The target was the tellurite resistance methyltransferase TehB-like domain-containing protein of a Chloroflexota bacterium, possibly just one domain of it.

Target sequence: MEKEIINNKDYWDKFYLDFQETQESDFARFCAEKISDLGDSIIIELGCGNGRDSLYFNSLNIPLFSFDLSEVAIDRLQKMRLKNSTFIVCDFNSVNSLSGKLNDVAQKRIKIFYSRFTMHCVNEDVENKLLNWLAENMSEDDYFFIESRTELDELFGKGVAFDGGFVTSHYRRFINQENFKNKVLKMGFKINYEKFSRGLAIKGNEDPKLMRFVLRR

The binder was a nanobody, numbered here sequentially along its chain.

Starting sequence: QVQLVESGGGLVQAGGSLRLACIASGRTRSIYVMAWFRQAPGKEREFVAAIFWGSGKTYYGESVKGRFTISRDNAKNTVYLQMNRLKPEDTAVYFCAATDLFPESVTDPDEYNFWGQGTQVTVSS

Structure prediction before any mutation:
């Protein structure tokens, strides 16, 4: 299998062509609620997809800096010409190249790093690169909001085992929530909030067991 | 990392007023909620009022609602508690508290990780 399969670019490009989810996630509402009680802040969206959460944050006039691997998704968002929002095509392997731009757009704002349903779409090496980048770019004032599928998901183990995950129509890696928690604590992150539960992202007949964390430095 | 110092306590007659102040120092940008709690001799610590540091949104305990007002001065890193129409049952040590976490309940003292030393308020009849 080629390395492109672990990023599932072809699958996600087709997915965003065929499916237009416009309503924000419960996690985006949770994030917006919590940050409304903070000072001046900017959301750094790690894997924005078709922008369902991005459009929500923009509608609240929250400054937004978003990136995604999908050129299709980013092109559509850029063509909307949203004020106070920046959308960039970026592979998580190249995230270090964004540090300068991040500093320019964030200025003195509290940085709210936001990752929904992106961590389980990459292998552990890419996850570790992103976490190291966060450790280097977060100050004590900043927050990292993450929601992801876990090993208790009903889809766990379905498909052909590959690269620490499973391949059906696309690659999925299912995160062990305790291992992730222990990893981020060892890296010097502090857990501000955690939840491990169903009922967080109901969609049709799907109700996956998710991990939700808010991390500080 | 965050230090809290209360002031403004004292003796006052019933029906009177006092204004408490709590000065925060250290890493004050990390504060999410500041609150006042009080403790009378032999009793558990009671929630009085809370204010969200960034938004200024406020929340009050039932026993003080309508009589006490919590406010903040961003420039001075200070939170105030204006206490009006004081009653003898308001007699207590008043503690300033803060948290840099997301509390599930602002009324639960276990949710706060920074505490001041306390200031005595005594209301005579």
């Amino acid at each position: 299998m080629e390395k492109e399969i672990i990023n599932n670019k072809d699958y996600w490009d087709k997915f965003y062509l065929d499916f237009q989810e416009t309503q924000e996630s419960d996690f985006a509402r949770f994030c917006a609620e919590k940050i409304s009680d903070l000072g001046d802040s900017i959301i750094i969206e790690l894997g924005c997809g078709n922008g369902r959460d991005s459009l929500y944050f923009n509608s609240l006039n929250i400054p937004l800096f978003s990136f995604d691997l999908s050129e299709v998704a980013i092109d559509r968002l850029q063509k909307m010409r949203l004020k106070n929002s920046t959308f960039i095509v970026c592979d998580f392997n190249s995230v270090n190249s964004l540090s300068g731009k991040l500093n320019d757009v964030a200025q003195k704002r509290i940085k709210i790093f936001y990752s929904r349903f992106t961590m389980h779409c990459v292998n552990e090496d890419v996850e570790n690169k992103l976490l190291n980048w966060l450790a280097e770019n977060m100050s004590e004032d900043d927050y990292f909001f993450i929601e992801s599928r876990t090993e208790l998901d009903e889809l766990f183990g379905k498909g052909v085992a590959f690269d620490g995950g499973f391949v059906t129509s696309h690659y999925r890696r299912f995160i062990n929530q305790e291992n992730f928690k222990n990893k981020v604590l060892k890296m010097g992150f502090k857990i501000n909030y955690e939840k491990f539960s169903r009922g967080l992202a109901i969609k049709g007949n799907e109700d996956p067991k998710l991990m939700r964390f808010v991390l500080r430095r | 990392q965050v230090q809290l110092v209360e002031s403004g306590g004292g003796l006052v007659q019933a029906g009177g007023s006092l204004r408490l102040a709590c000065i925060a120092s250290g890493r004050t940008r990390s504060i999410y909620v500041m609150a006042w709690f009080r403790q009378a001799p032999g009793k558990e610590r009671e929630f009085v009022a809370a204010i969200f540091w960034g938004s200024g949104k406020t929340y009050y305990g039932e026993s003080v609602k309508g009589r006490f007002t919590i406010s903040r001065d961003n420039a001075k890193n200070t939170v105030y508690l204006q206490m009006n129409r004081l009653k003898p049952e308001d007699t207590a040590v008043y503690f300033c508290a803060a948290t840099d976490l997301f509390p599930e309940s602002v009324t639960d003292p276990d949710e706060y990780n920074f505490w001041g030393q306390g200031t005595q308020v005594t209301v005579s009849s």

The site combined a helix bearing target K34 and D37, the adjoining L38, strands bearing Y143, F145, N192, Y193, V214 and R216, and an acidic loop at E140 and D141. Every structure and binding outcome here was computed, and none was measured.

The first candidate was S55R+F102P. Binder S55, in CDR2, hydrogen-bonded to target D37. Binder F102, in CDR3, lay against target K34, Y143, F145, N192, Y193 and V214, with a backbone hydrogen bond to N192. With the starting design as the running best, the pair sharply lowered predicted affinity. No reliable pose emerged. Proline lacks both an aromatic ring and a backbone NH, making it a plausible cause, though the edits were not separated.

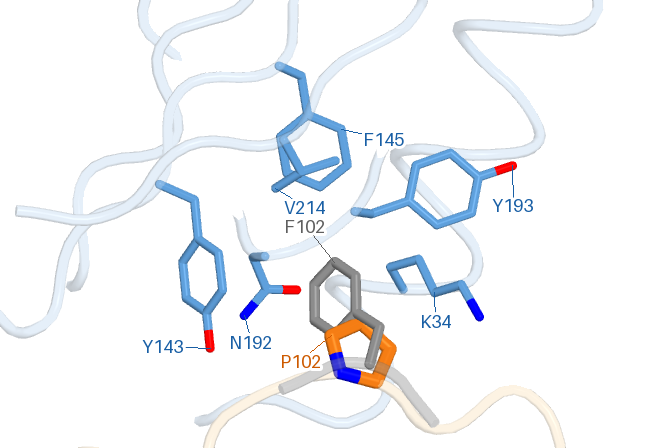
F102P is overlaid on the earlier pose near target Y143, F145 and N192, with the old side chain gray, the new one orange and target residues blue. Here and below, any dashes link polar atoms that lie close in one sampled model; the text counts only contacts that most of the models share.

G54N+F102N changed the same ring along with binder G54, whose backbone hydrogen-bonded to that of target D37. Predicted binding afterward was much weaker. The model could not place the binder with confidence. A small polar amide probably suited the largely hydrophobic surroundings of F102 poorly, although N54 may have contributed.

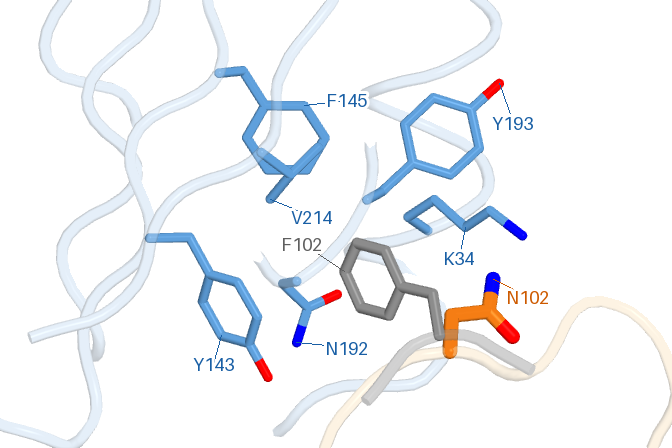
F102N is overlaid on the earlier pose among target Y143, F145, Y193 and V214.

In S30R+G54A, the glycine changed together with CDR1 residue S30, which only grazed target D141 and R216. The pair outperformed the running best in predicted binding and was carried forward. Binder R30 hydrogen-bonded to the backbone of target R217, despite nearby positive charges at K190 and R216, and A54 rested against target L38. Binder P103 and E104 gained hydrogen bonds to target K34 and Y193 respectively, while binder Y32 lost its bond to D37 and D100 its bond to R216. Longer reach and added nonpolar contact may both have helped, but neither edit was tested alone.

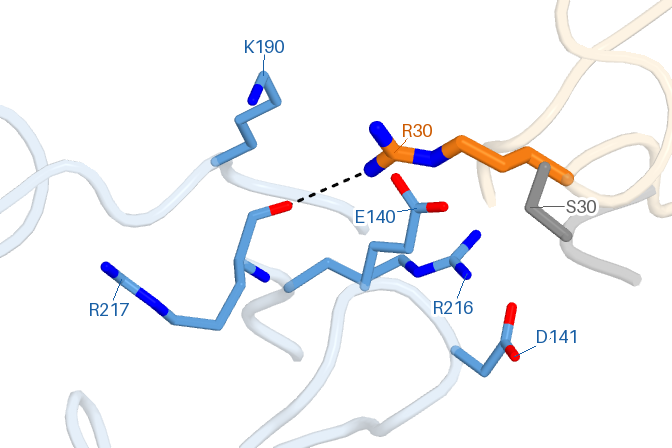
S30R is shown with target E140, D141, K190, R216 and R217.

The binder was next altered by F52Y+F102L. Its F52, in CDR2, leaned on target D37, and F102 still occupied the hydrophobic patch. The predicted grip loosened greatly, leaving no dependable pose. Leucine is nonpolar but may have been unable to cover the patch as a flat ring did; the tyrosine's share was unclear from this pair.

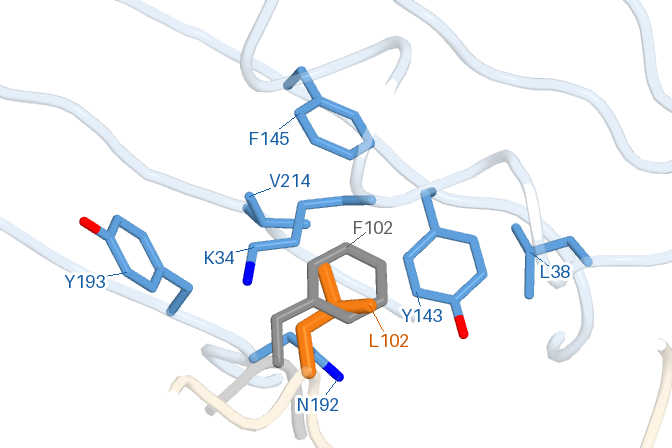
F102L is shown with target L38, Y143, F145 and V214.

R30G+I31R removed the arginine that reached the backbone of target R217 and added one at binder I31, which had no consistent target contact. In this variant the modelled association was far weaker than in the running best. With no trustworthy pose to inspect, either the lost contact or a disturbed CDR1 loop could have been responsible.

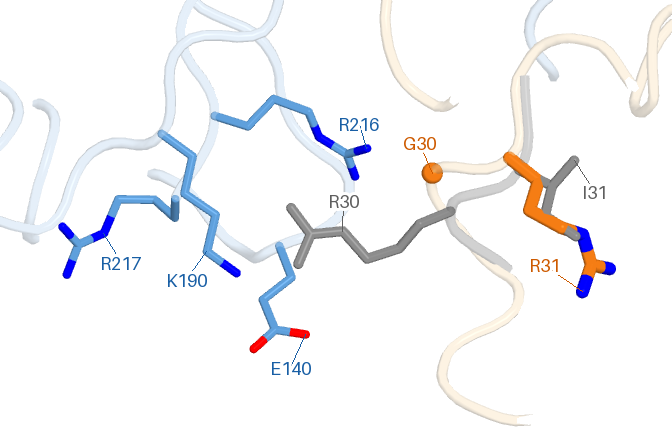
R30G+I31R is shown near target E140, K190, R216 and R217.

F52Y alone added a hydroxyl to the binder ring lying against target D37. It kept predicted affinity at about baseline and was not retained. Y52 sat against D37 as before, and binder R30 picked up a salt bridge to target E140. This tolerance suggested that F102L had caused the earlier pair's loss.

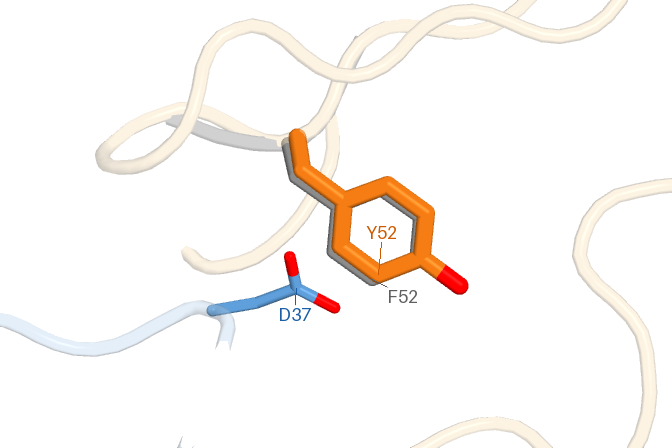
F52Y is shown beside target D37.

D100E lengthened a CDR3 residue whose backbone hydrogen-bonded to target N192. Computed binding was stronger, and the edit joined the running best. E100 kept the same backbone bond, so the contacts did not explain the gain.

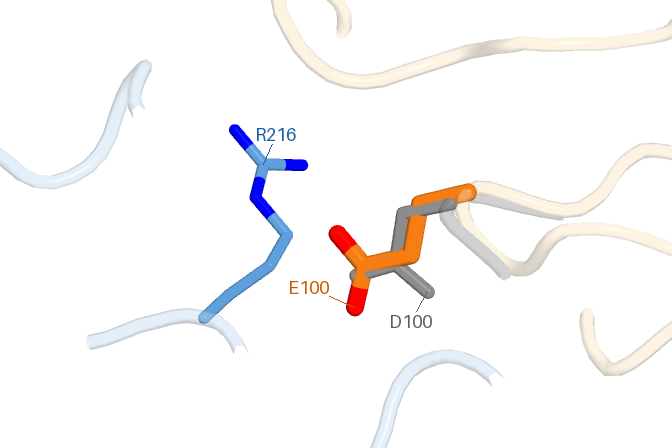
D100E is shown near target R216.

F102Y put a hydroxyl on the binder ring nestled among target Y143, F145 and V214. In predicted binding it fell far short of the running best, and no pose was credible. This single edit showed that being aromatic was not enough. The patch probably had neither room nor a hydrogen-bonding partner for the hydroxyl.

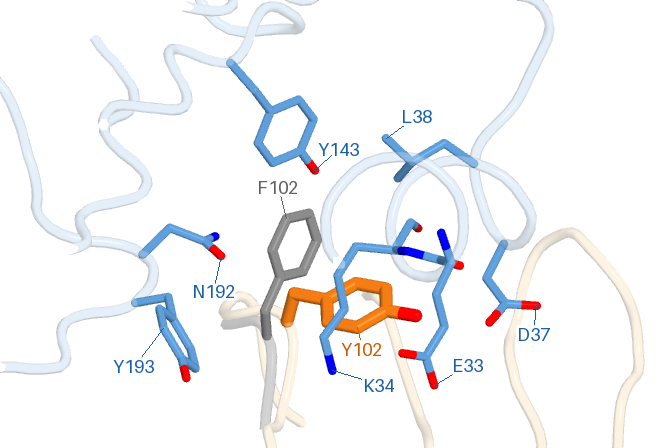
F102Y is overlaid on the earlier pose near target K34, L38, Y143 and Y193.

Y32I+E104T altered two loops. Binder Y32, in CDR1, hydrogen-bonded to the backbone of target K34 and contacted D37 and L38. Binder E104, in CDR3, lay against and hydrogen-bonded to target Y193, and formed a salt bridge with K195. The modelled grip slackened severely, with no settled pose. Isoleucine cannot supply a side-chain hydrogen bond and threonine carries no charge, so both sets of contacts may have suffered.

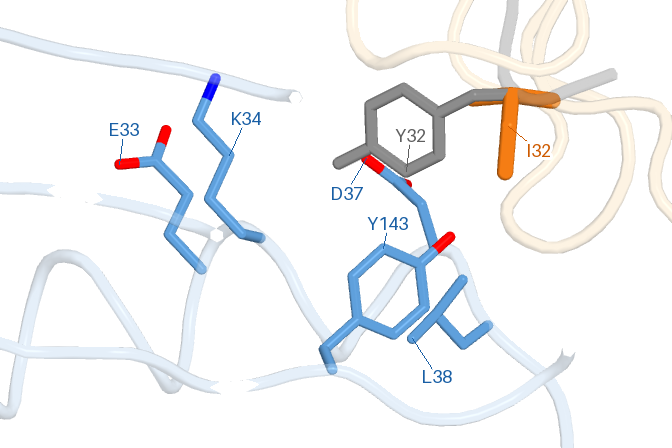
Y32I is shown with target K34, D37 and L38.

F102L+E104Q replaced the ring in the hydrophobic patch and the acid paired with target K195. The variant was predicted to associate far more weakly than the running best. Its placement was uncertain. The result fitted the earlier suspicion of leucine, although glutamine also gave up the salt bridge.

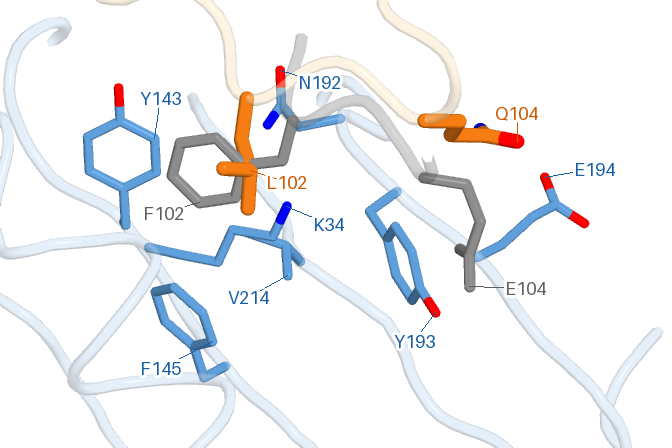
F102L+E104Q is shown with target Y143, F145, N192 and Y193.

S55R+K57R changed two CDR2 residues facing target D37, the serine through a hydrogen bond and the lysine through a salt bridge. Relative to the running best, the pair raised predicted affinity, and both edits were kept. R57 preserved the D37 bridge, while R55 hydrogen-bonded to the backbone of target L38 and formed a salt bridge with D40. Binder R30 also regained its bond to the R217 backbone. Long positive side chains appeared to suit this acidic stretch, though the credit could not be divided. R55 being tolerated here also pointed to proline as the first candidate's problem.

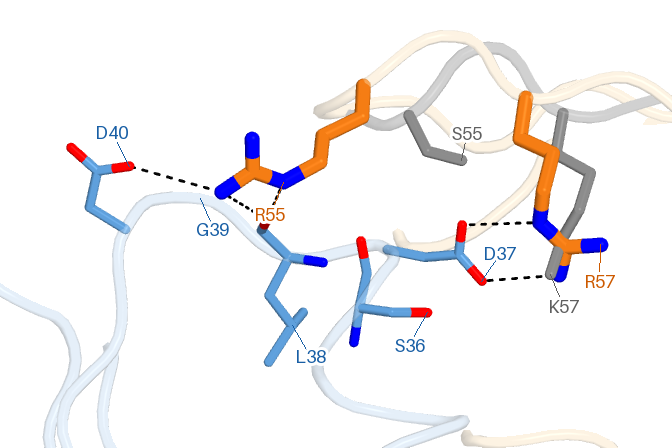
S55R+K57R is shown with target D37, L38 and D40.

F52N exchanged the binder ring against target D37 for a small amide. Binding was then predicted to be much weaker. N52 still touched D37 and even hydrogen-bonded to its backbone, but binder R55 now lay against D37 and lost its D40 bridge, and R30 lost a bond to the backbone of target E140. The new hydrogen bond apparently came at the cost of the neighbors' arrangement.

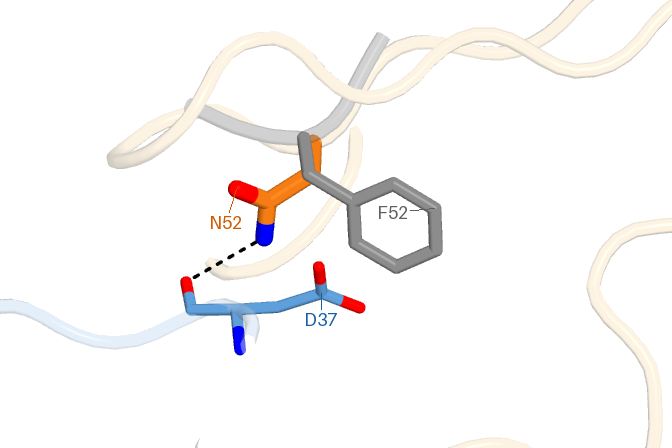
F52N is shown beside target D37.

Y32N+E100A replaced the tyrosine against target K34, D37 and L38 and the glutamate whose backbone bonded to N192. The pair badly underperformed the running best in the prediction and yielded no convincing pose. Alanine could in principle keep a backbone bond, which cast suspicion on the shortened residue 32. Still, D100E had shown that the side chain at 100 mattered too.

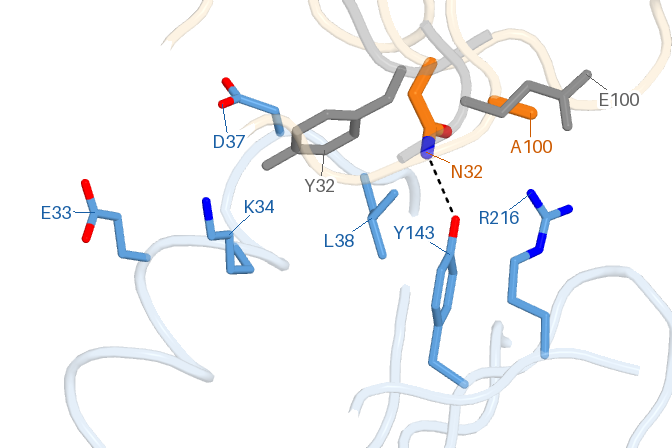
Y32N+E100A is shown with target K34, D37, L38 and R216.

The binder was then changed by F52G+E104D, removing the ring beside target D37 and shortening the acid that met Y193 and K195. Its predicted hold loosened. G52 made no lasting contact, and D104 kept Y193 but lost K195, probably for lack of reach. Binder R55, R57 and Y59 made new contacts with D37, but the R57 salt bridge disappeared, as did R30's contact with target R216. The drop was smaller than with F52N, so loss of the ring alone seemed not to explain that earlier result.

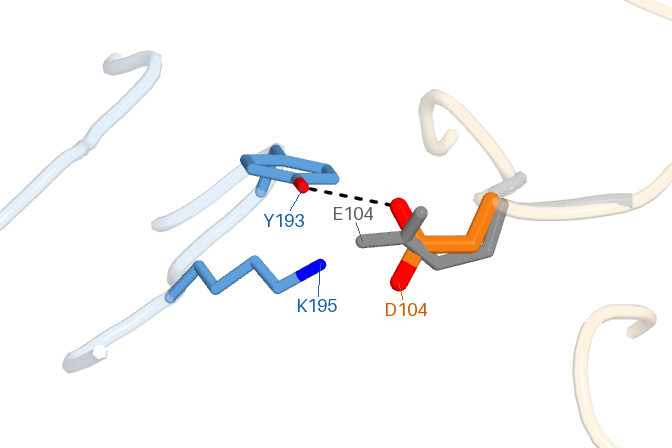
E104D is shown with target Y193 and K195.

Y32F+F102I took away the binder hydroxyl near the backbone of target K34 and replaced the ring lying on Y143 and F145. This variant's computed attachment was far weaker than the running best's, and its pose was unresolved. Branched isoleucine probably fitted the patch poorly, so the value of the Y32 hydroxyl remained unknown.

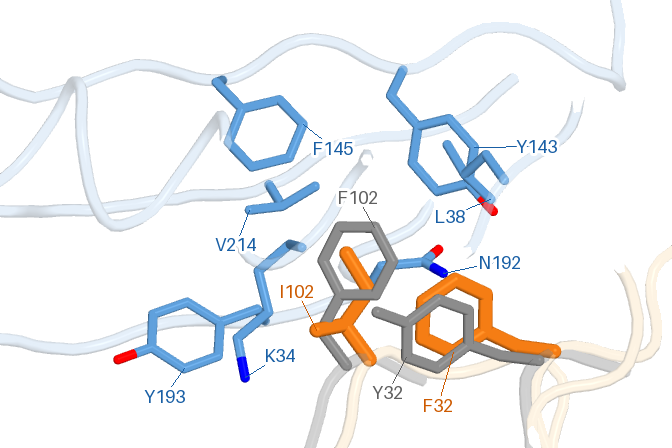
Y32F+F102I is shown with target K34, L38, Y143 and F145.

Y32R+F52K put positive side chains in place of both binder rings that contacted target D37. Against the running best, it lowered predicted affinity steeply. No reliable pose was found. Although D37 is acidic, flexible charged chains may have been poor substitutes for the rings' packing surfaces.

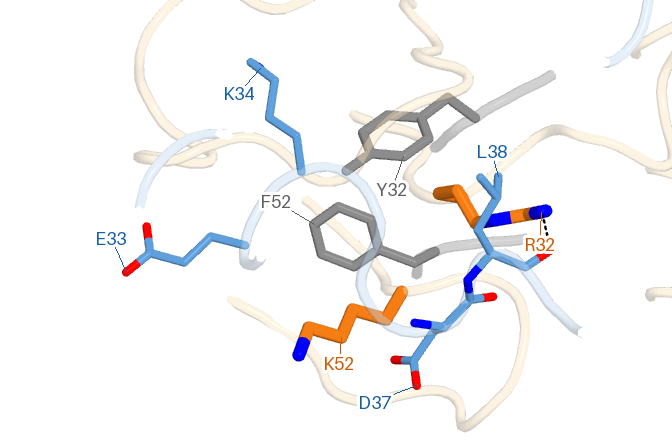
Y32R+F52K is shown with target E33, K34, D37 and L38.

E104T alone replaced the binder glutamate that engaged target Y193 and K195. Modelled binding was weaker. T104 only brushed Y193, and both the hydrogen bond and the salt bridge were gone, suggesting that length and charge mattered here. The loss was milder than with Y32I+E104T, which implicated Y32I in that pair, although the background had since changed.

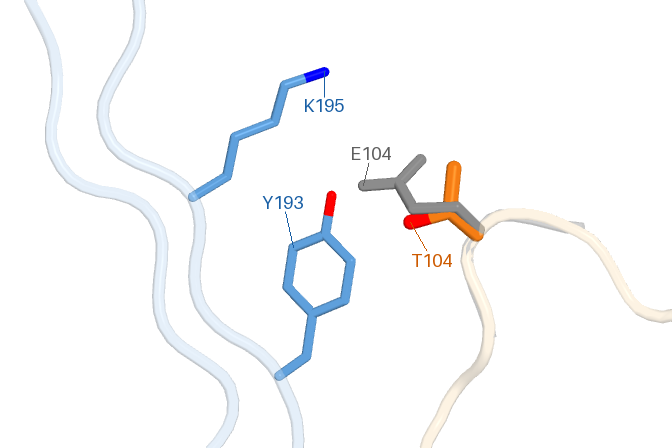
E104T is shown with target Y193 and K195.

The overall best design carried S30R+G54A+S55R+K57R+D100E. It was predicted to bind far better than the start, with moderate confidence in the modelled interface.

Final sequence: QVQLVESGGGLVQAGGSLRLACIASGRTRRIYVMAWFRQAPGKEREFVAAIFWARGRTYYGESVKGRFTISRDNAKNTVYLQMNRLKPEDTAVYFCAATELFPESVTDPDEYNFWGQGTQVTVSS

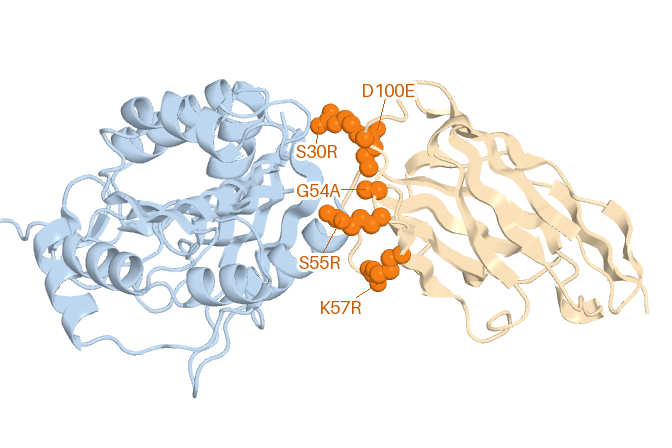
The final complex is shown with the target pale blue, the binder pale orange and the side chains that differ from the start as orange spheres.

Above all, the predictions favored phenylalanine at binder 102, filling the patch around target Y143, F145 and V214 while its backbone bonded to N192. Every candidate that replaced it fared far worse, even with tyrosine alone. They also favored glutamate at 104 to reach target Y193 and K195, and glutamate over aspartate at 100, for reasons that stayed unclear.

Along the target's helix and adjoining loop, the preferred binder had phenylalanine or tyrosine at 52, alanine at 54 against L38, and arginines at 55 and 57 for D40 and D37. Tyrosine at 32 seemed worth keeping, though it was never edited alone. Arginine at 30, reaching the backbones of target E140 and R217, was favored as part of a pair. The predictions argued against shortening or neutralizing binder E104, and against trading the interface rings for small, aliphatic or charged side chains, even where a new hydrogen bond was on offer.